# Side-chain replacements in a minibinder against NHP2-like protein 1

The site considered here on eukaryotic NHP2-like protein 1 poses a problem of mixed chemistry: acidic side chains lie beside exposed aliphatic and aromatic ones. Covering nonpolar surface is generally favorable, but stripping water from a neighboring carboxylate is costly unless a polar partner takes its place. All structures and binding effects described here are computed estimates, and none has been tested by experiment.

Target sequence: MSSVVFQSLLRWAVVESRRGRSTAVMTEADVNPKAYPLADTHLTKKLLDLVQQSCNYKQLRKEANEATKTLNRGISEFIVMAADAEPLEIILHLPLLCEDKNVPYVFVRSKQALGRACGFSRPVIACSVTIKEGSQLKQQIQSIQQSIERLLV

Starting binder, a helical design of 80 residues: DERERRARRLAREIDELLRRIGDPRKRKLAARRLERAVRNGYSLEAARRAAEEGVERYLRNPGMDSLDFLREFREIIRRQ

A model of the two together, with the target as the first chain:
């Protein structure tokens, strides 16, 4: 059952012991605790810029239902949600689905800002940046995914 | 080699602890969070302590909501 997990933990532990490294602990913002992880101001700017570019390159699915579909279809690079969704519960299935599908996910503070990044004049509470073969955004997506991975401890 | 033997022992102990989580979804969530923690620089000793505490929390309420379990498990890891 967990032999894959055992081998994965062992591989990472052997690499870590050879480097002799230790890690700093992260801090949490003062928003709804269920909106975890929350991007700081710097990461939020990068996320929203990439969401806007993803929209221009037709690599963006908007709204919670569309994001859910991309996760079920296995075509999502990462998911962005809004921490001020009211009620927040309407998007809380997305973190669990992302964990099931091993897809990075992150919250930004403002649904209005996310909506503007998606090219709308109205709020957007969730969106999915999708996989596209030969994407011009590959390096930026990979950089964002790495940043989200550090938050998803 | 001595570090590798210690790492193998700790990984086995973590695996044994996680098997005590009878709910397959919660077990998978816990395993993924520990793997991510170690990948991001947490020691196997920290992961083992987190697994032990997380299993104890699960056993006190096996029926808790999966998102609540995940949130609590993240807090346990962060405190290590």
């Amino acid at each position: 059952m967990s032999s894959v997990v055992f081998q994965s933990l062992l591989r990472w532990a052997v690499v870590e012991s050879r480097r002799g490294r230790s890690t700093a602990v992260m801090t949490e913002a003062d928003v709804n605790p269920k909106a975890y992880p929350l991007a700081d101001t710097h990461l939020t700017k990068k996320l929203l810029d990439l969401v806007q570019q993803s929209c221009n390159y037709k690599q963006l699915r908007k709204e919670a239902n569309e994001a859910t579909k991309t996760l079920n279809r296995g075509i999502s690079e990462f998911i962005v949600m809004a921490a001020d969704a009211e009620p927040l519960e309407i998007i809380l299935h997305l973190p669990l689905l992302c964990e099931d599908k091993n897809v990075p996910y992150v919250f930004v503070r403002s649904k209005q800002a996310l909506g503007r990044a998606c090219g709308f004049s109205r709020p957007v509470i969730a969106c999915s940046v999708t996989i596209k073969e030969g994407s011009q955004l590959k390096q930026q997506i990979q950089s964002i995914q790495q940043s989200i991975e550090r938050l998803l401890v | 080699d001595e570090r590798e033997r210690r790492a193998r022992r700790l990984a086995r102990e973590i695996d044994e602890l996680l098997r005590r989580i009878g709910d397959p979804r919660k077990r998978k969530l816990a395993a993924r969070r520990l793997e991510r923690a170690v990948r991001n620089g947490y020691s196997l000793e920290a992961a083992r302590r987190a697994a032990e505490e997380g299993v104890e929390r699960y056993l006190r309420n096996p029926g808790m909501d999966s998102l609540d379990f995940l949130r609590e498990f993240r807090e346990i890891i962060r405190r290590q």

Each variant is made from, and compared with, the best design so far. Target residues are labeled as such, and all others belong to the binder.

## R8→V

The R8→V replacement is predicted to spare affinity for the target. In helix 1, arginine and valine both rest against target L10, which suggests that this contact needs only some hydrocarbon surface. The starting design is retained.

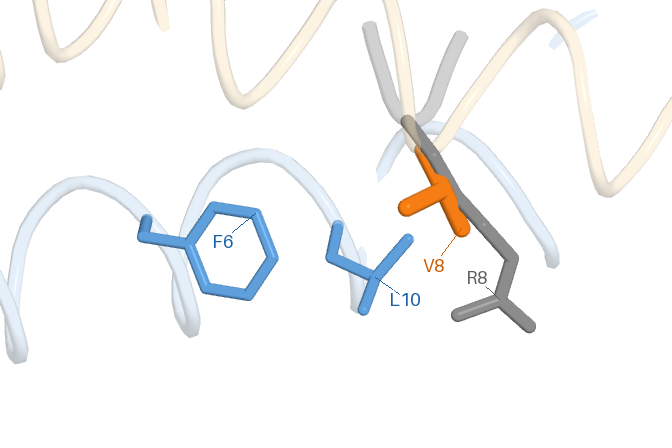
R8→V near target F6 and L10, with the old side chain in gray, the new one in orange and target residues in blue. Dashes in these pictures mark polar contacts in a single prediction; the text follows the consensus of the predictions, so the two can differ.

## A11→V

The binder with A11→V is expected to match the starting design. The helix 1 alanine touches target F6, whereas the larger valine finds no steady partner. That contact seems to contribute little, and the replacement is not kept.

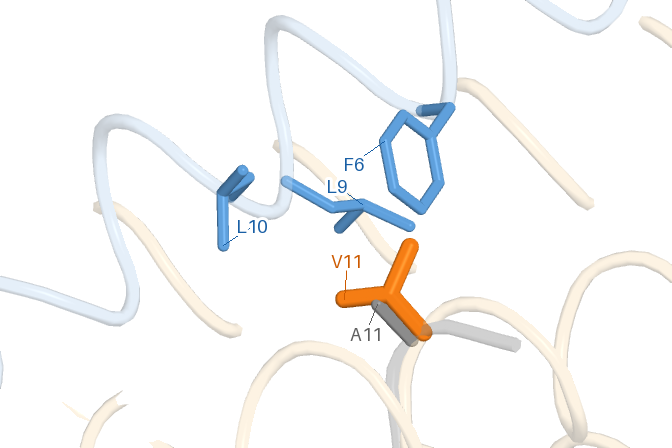
A11→V with target F6, L9 and L10.

## D15→Q

Against the starting design, D15→Q likely ties on predicted binding. The aspartate, also in helix 1, only grazes target S2, and glutamine makes no lasting contact. Charge appears unimportant at so peripheral a position, and D15 stays.

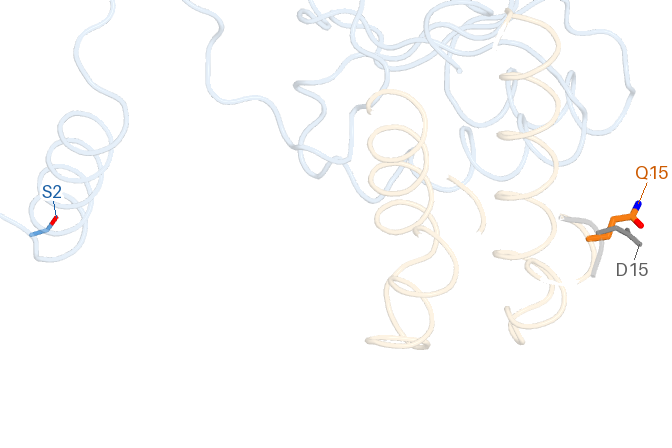
D15→Q with target S2.

## R19→N

The R19→N variant probably binds as strongly as the starting design, according to the prediction. Shortening this helix 1 side chain removes only a marginal contact with target S2. Elsewhere, R33 takes over from R74 in hydrogen bonding to target Y105. The starting design again goes forward.

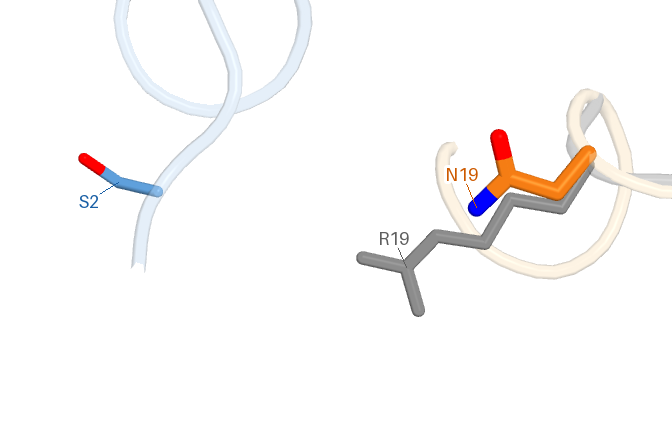
R19→N with target S2.

## R36→I + N40→F

In this model, R36→I + N40→F appears to leave the binder better at binding the target. In helix 2, R36 forms salt bridges with target E99 and E149 and leans on target L152. Isoleucine gives up the bridges and lies against target L152 and V153. At position 40, asparagine touches target V153, while phenylalanine extends across target Q146, E149 and R150.

A plausible reading is that isoleucine suits the target's aliphatic C-terminal residues while the ring covers the hydrocarbon stems of long polar side chains. Neither replacement can be credited alone, and both are carried forward.

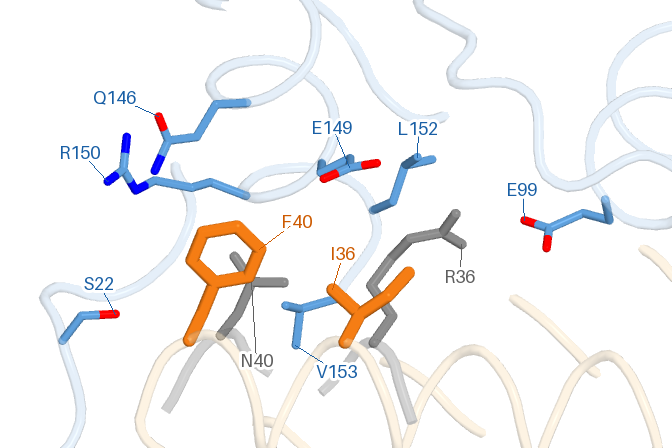
R36→I + N40→F with target E99, Q146, E149, R150, L152 and V153.

## L67→Y

The L67→Y replacement is predicted to compromise affinity. The helix 4 leucine sits against target L92 and L96. Tyrosine keeps these partners, adds target K34 and P95, and hydrogen bonds to the backbone of target K34, while R25 loses touch with target L96. The added contacts do not explain the decline, though the leucine patch may fit an aliphatic group better than a bulky phenol. L67 is retained.

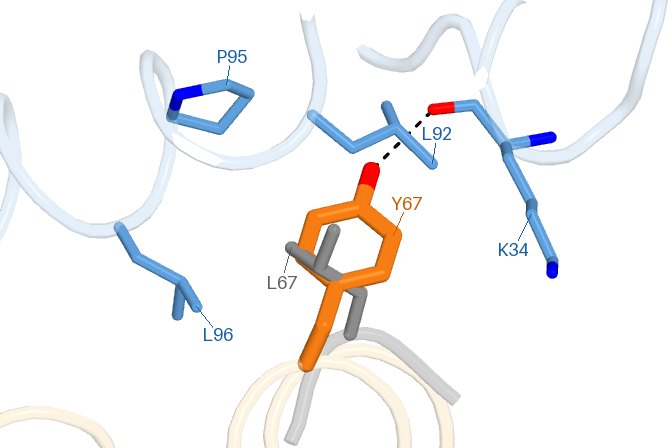
L67→Y with target K34, L92, P95 and L96.

## I77→V

The binder with I77→V is computed to outbind the best design so far. Either side chain in helix 4 only brushes target V153, so the direct contact offers no explanation. Nearby, R74 regains its hydrogen bond to target Y105, and R78 settles against target Y36 and hydrogen bonds to it. The smaller residue may let the helix seat more comfortably. V77 is carried forward.

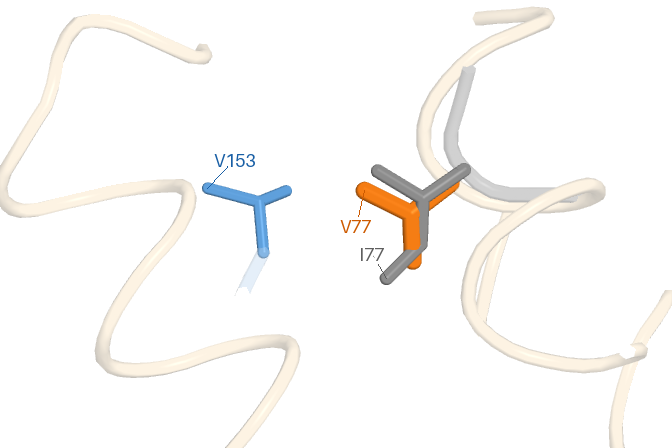
I77→V with target V153.

## L70→K

Against the best design so far, L70→K likely loses on predicted binding, and by a wide margin. Leucine in helix 4 lies just within reach of target E99 and Y105. Lysine extends to target Y36 and hydrogen bonds to target Y105, while R74 and R78 lose their hydrogen bonds to these tyrosines. A longer, unbranched side chain may intrude on this region or fill the leucine's space poorly. L70 stays.

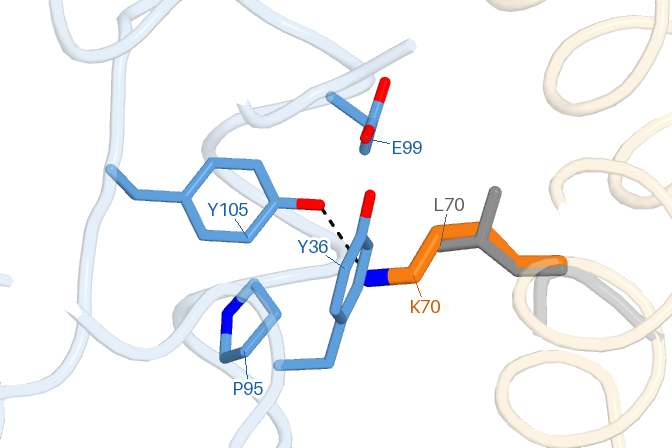
L70→K with target Y36, P95, E99 and Y105.

## K28→Y + V77→I

The K28→Y + V77→I variant is predicted to bind far less strongly. K28 in helix 2 hydrogen bonds to the backbone of target D100, and tyrosine bonds to that of target E99 instead. Position 77 still only skims target V153, but R78 no longer rests on target Y36.

Removing a positive charge beside acidic residues may be costly, although the return to isoleucine also undoes an earlier gain, so the share due to tyrosine is unknown. Neither replacement is kept.

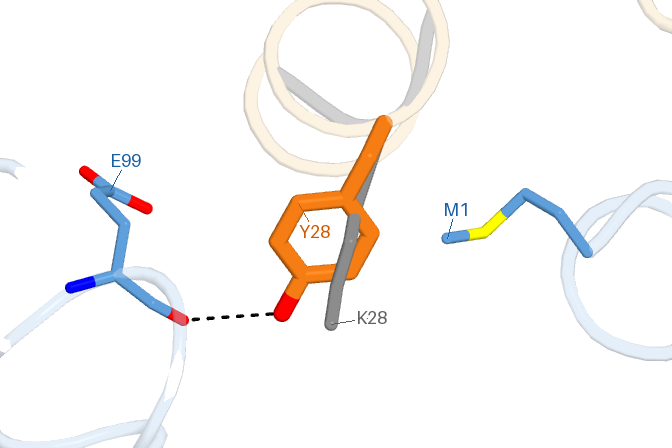
K28→Y with target M1 and E99.

## R74→F + R78→L

In this model, R74→F + R78→L appears to leave the binder much worse at binding the target. Both helix 4 arginines lie against target Y36. R74 also pairs with target E99 and hydrogen bonds to target Y105, and R78 hydrogen bonds to target Y36.

Phenylalanine contacts target Y36 and L152, while leucine meets target V25 and V153 and bonds through its backbone to target R21. Neither new side chain can serve a carboxylate or hydroxyl, which probably outweighs the added nonpolar contact. Both arginines are retained.

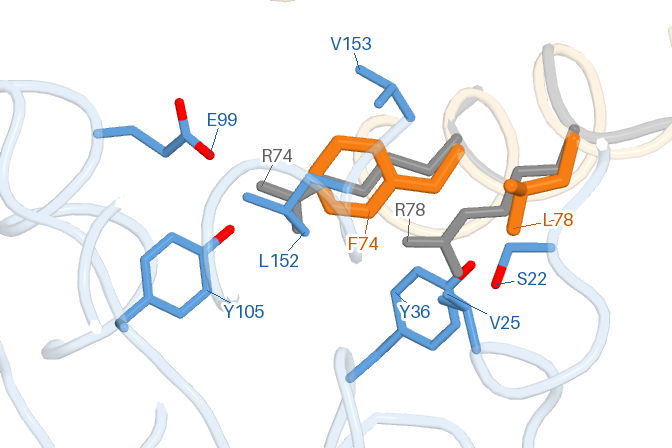
R74→F + R78→L with target V25, Y36, E99, Y105, L152 and V153.

## L67→E

The L67→E replacement severely compromises predicted affinity. Glutamate scarcely reaches target L92 and L96, which leucine covers, and it brings a strongly hydrated charge to a nonpolar patch. Together with the tyrosine result, this suggests a need for a medium-sized aliphatic side chain. L67 stays.

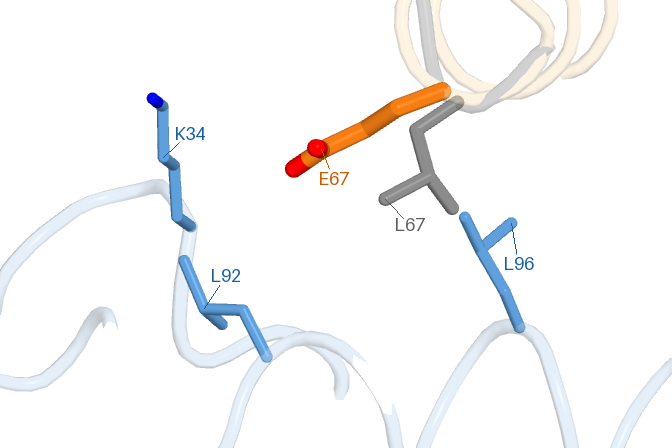
L67→E with target K34, L92 and L96.

## I36→H + D68→E

The binder with I36→H + D68→E is expected to underperform the best design so far. Histidine keeps the contact with target V153 but exchanges target L152 for target E149. In helix 4, D68 grazes target K34, whereas glutamate has no steady partner. Poorer coverage of target L152 by the polar ring is a plausible cause, but the two replacements are not separated. Both are dropped.

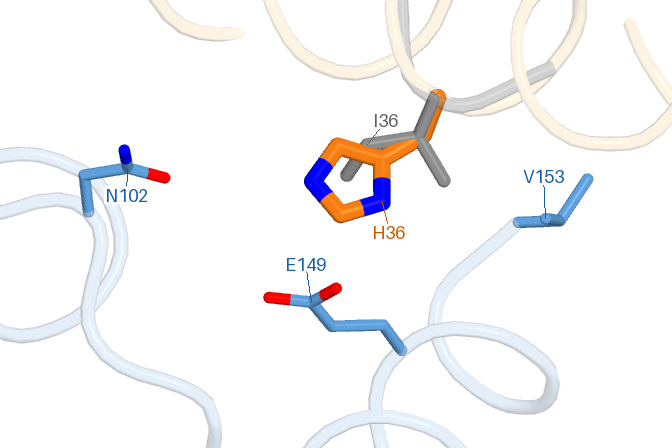
I36→H with target N102, E149 and V153.

## R71→A

Against the best design so far, R71→A likely ties on computed binding. This helix 4 arginine hardly reaches target P33, and alanine makes no stable contact. The hydrogen bonds from R74 to target Y105 and from R78 to target Y36 also disappear, so they seem dispensable in themselves. The replacement is not adopted.

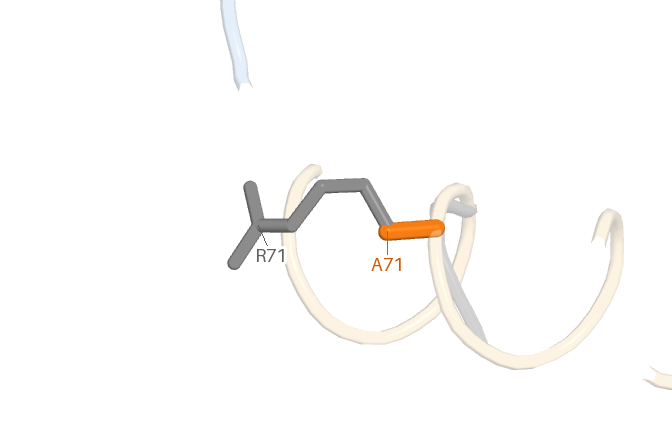
R71→A, with no target residue close enough to be drawn.

## R25→N + A37→Y

The R25→N + A37→Y variant probably binds far less strongly, as modeled. In helix 2, R25 lies along target L96 and forms a salt bridge with target D100, and the short, neutral asparagine does neither. Tyrosine at position 37, like alanine, only brushes target V153. Losing the arginine is the more visible explanation, although the tyrosine's bulk may contribute. Neither is kept.

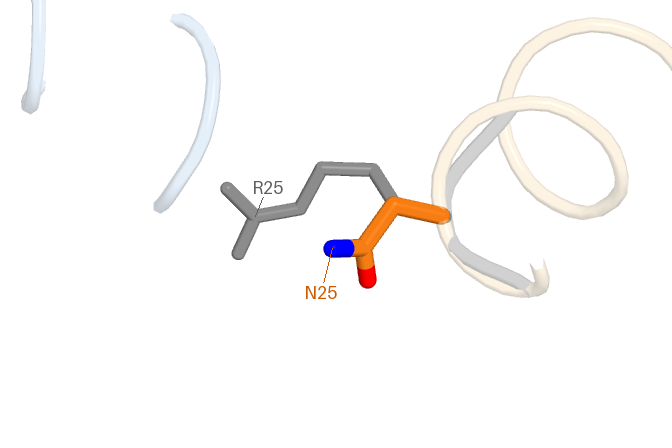
R25→N, with no target residue near enough to be shown.

## F73→M

In this model, F73→M appears to leave the binder better at binding the target. Neither residue at this helix 4 position touches the target steadily, so the contacts do not explain the gain. Flexible methionine might adjust packing within the binder, but that is conjecture. M73 is carried forward.

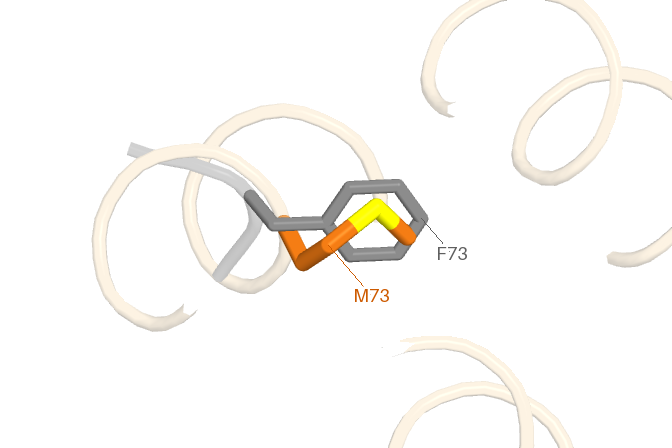
F73→M, with no target residue within drawing range.

## I36→R + F40→L

The I36→R + F40→L pair is predicted to compromise affinity sharply. Arginine keeps contact with target L152 and V153, and adds a salt bridge to target E149 and a hydrogen bond to the backbone of target L152. Leucine stays on target R150 but leaves target E149 for target V153, which V77 no longer contacts. The new polar bonds apparently cannot make up for the fit of isoleucine and phenylalanine together, and I36 and F40 remain.

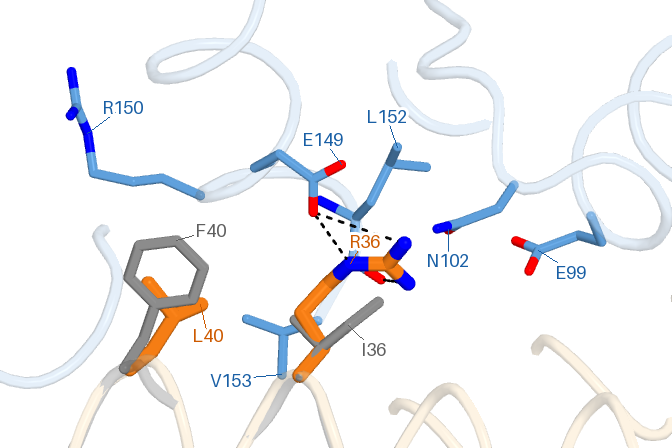
I36→R + F40→L with target E149, R150, L152 and V153.

## L70→M

The binder with L70→M is computed to fall far short of the best design so far. Methionine presses on target Y36 and E99, where leucine makes only glancing contact with the target. Meanwhile, S66 leaves target L96 and R78 loses its hydrogen bond to target Y36. Since neutral methionine and charged lysine both fare badly, shape is a likelier cause than charge. L70 is retained.

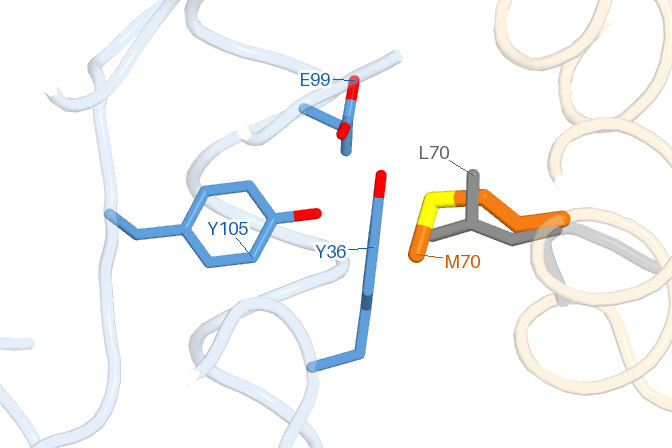
L70→M with target Y36, E99 and Y105.

## R32→D + R71→Y

Against the best design so far, R32→D + R71→Y likely loses on predicted binding. R32 in helix 2 forms a salt bridge with target E99 and a hydrogen bond with target N102. Aspartate forfeits these and sets a negative charge beside that glutamate. At position 71, tyrosine turns a marginal contact into packing against target K34 and a hydrogen bond to its backbone. Charge repulsion is the likelier cause, though tyrosine is not tested alone. Neither replacement is adopted.

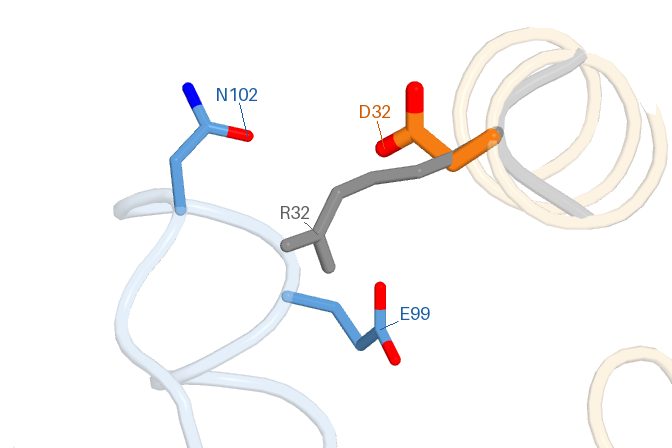
R32→D with target E99 and N102.

## The final design

The best design overall carries R36→I + N40→F + F73→M + I77→V. It is predicted to bind far better than the starting design, and its interface is modeled with confidence.

Final sequence: DERERRARRLAREIDELLRRIGDPRKRKLAARRLEIAVRFGYSLEAARRAAEEGVERYLRNPGMDSLDFLREMREIVRRQ

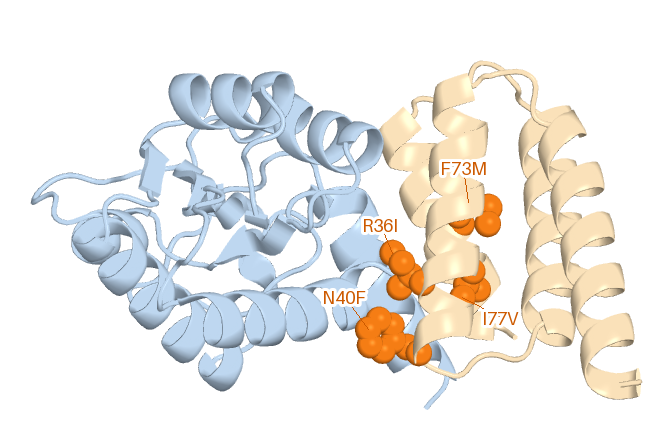
The final complex, with the target in pale blue, the binder in pale orange and side chains that differ from the start as orange spheres.

## What this target wants from a binder

The predictions favor an interface carried by helices 2 and 4, with well-fitted hydrophobic side chains on the nonpolar patches. L67 covers target L92 and L96. Aliphatic I36 and aromatic F40, supported as a pair, cover target L152 and V153 and the stems of target E149 and R150. At the margin of the interface or away from it, leucine is preferred at 70, valine at 77 and methionine at 73, for reasons that direct contacts do not settle.

Around target E99 and D100, the predictions favor long, positively charged hydrogen-bond donors: R25, K28 and R32, beside the untested R33. R74 and R78 are likewise preferred near target Y36. The evidence for these basic residues comes from paired replacements, so it supports the group more firmly than any member.

The changes to avoid are an acid facing target E99, a charge or bulky ring at 67, a long unbranched side chain at 70, and nonpolar residues at both 74 and 78. The replacements tried in helix 1 make little predicted difference. Added contacts alone are a poor guide, since several variants gain them and still lose predicted affinity.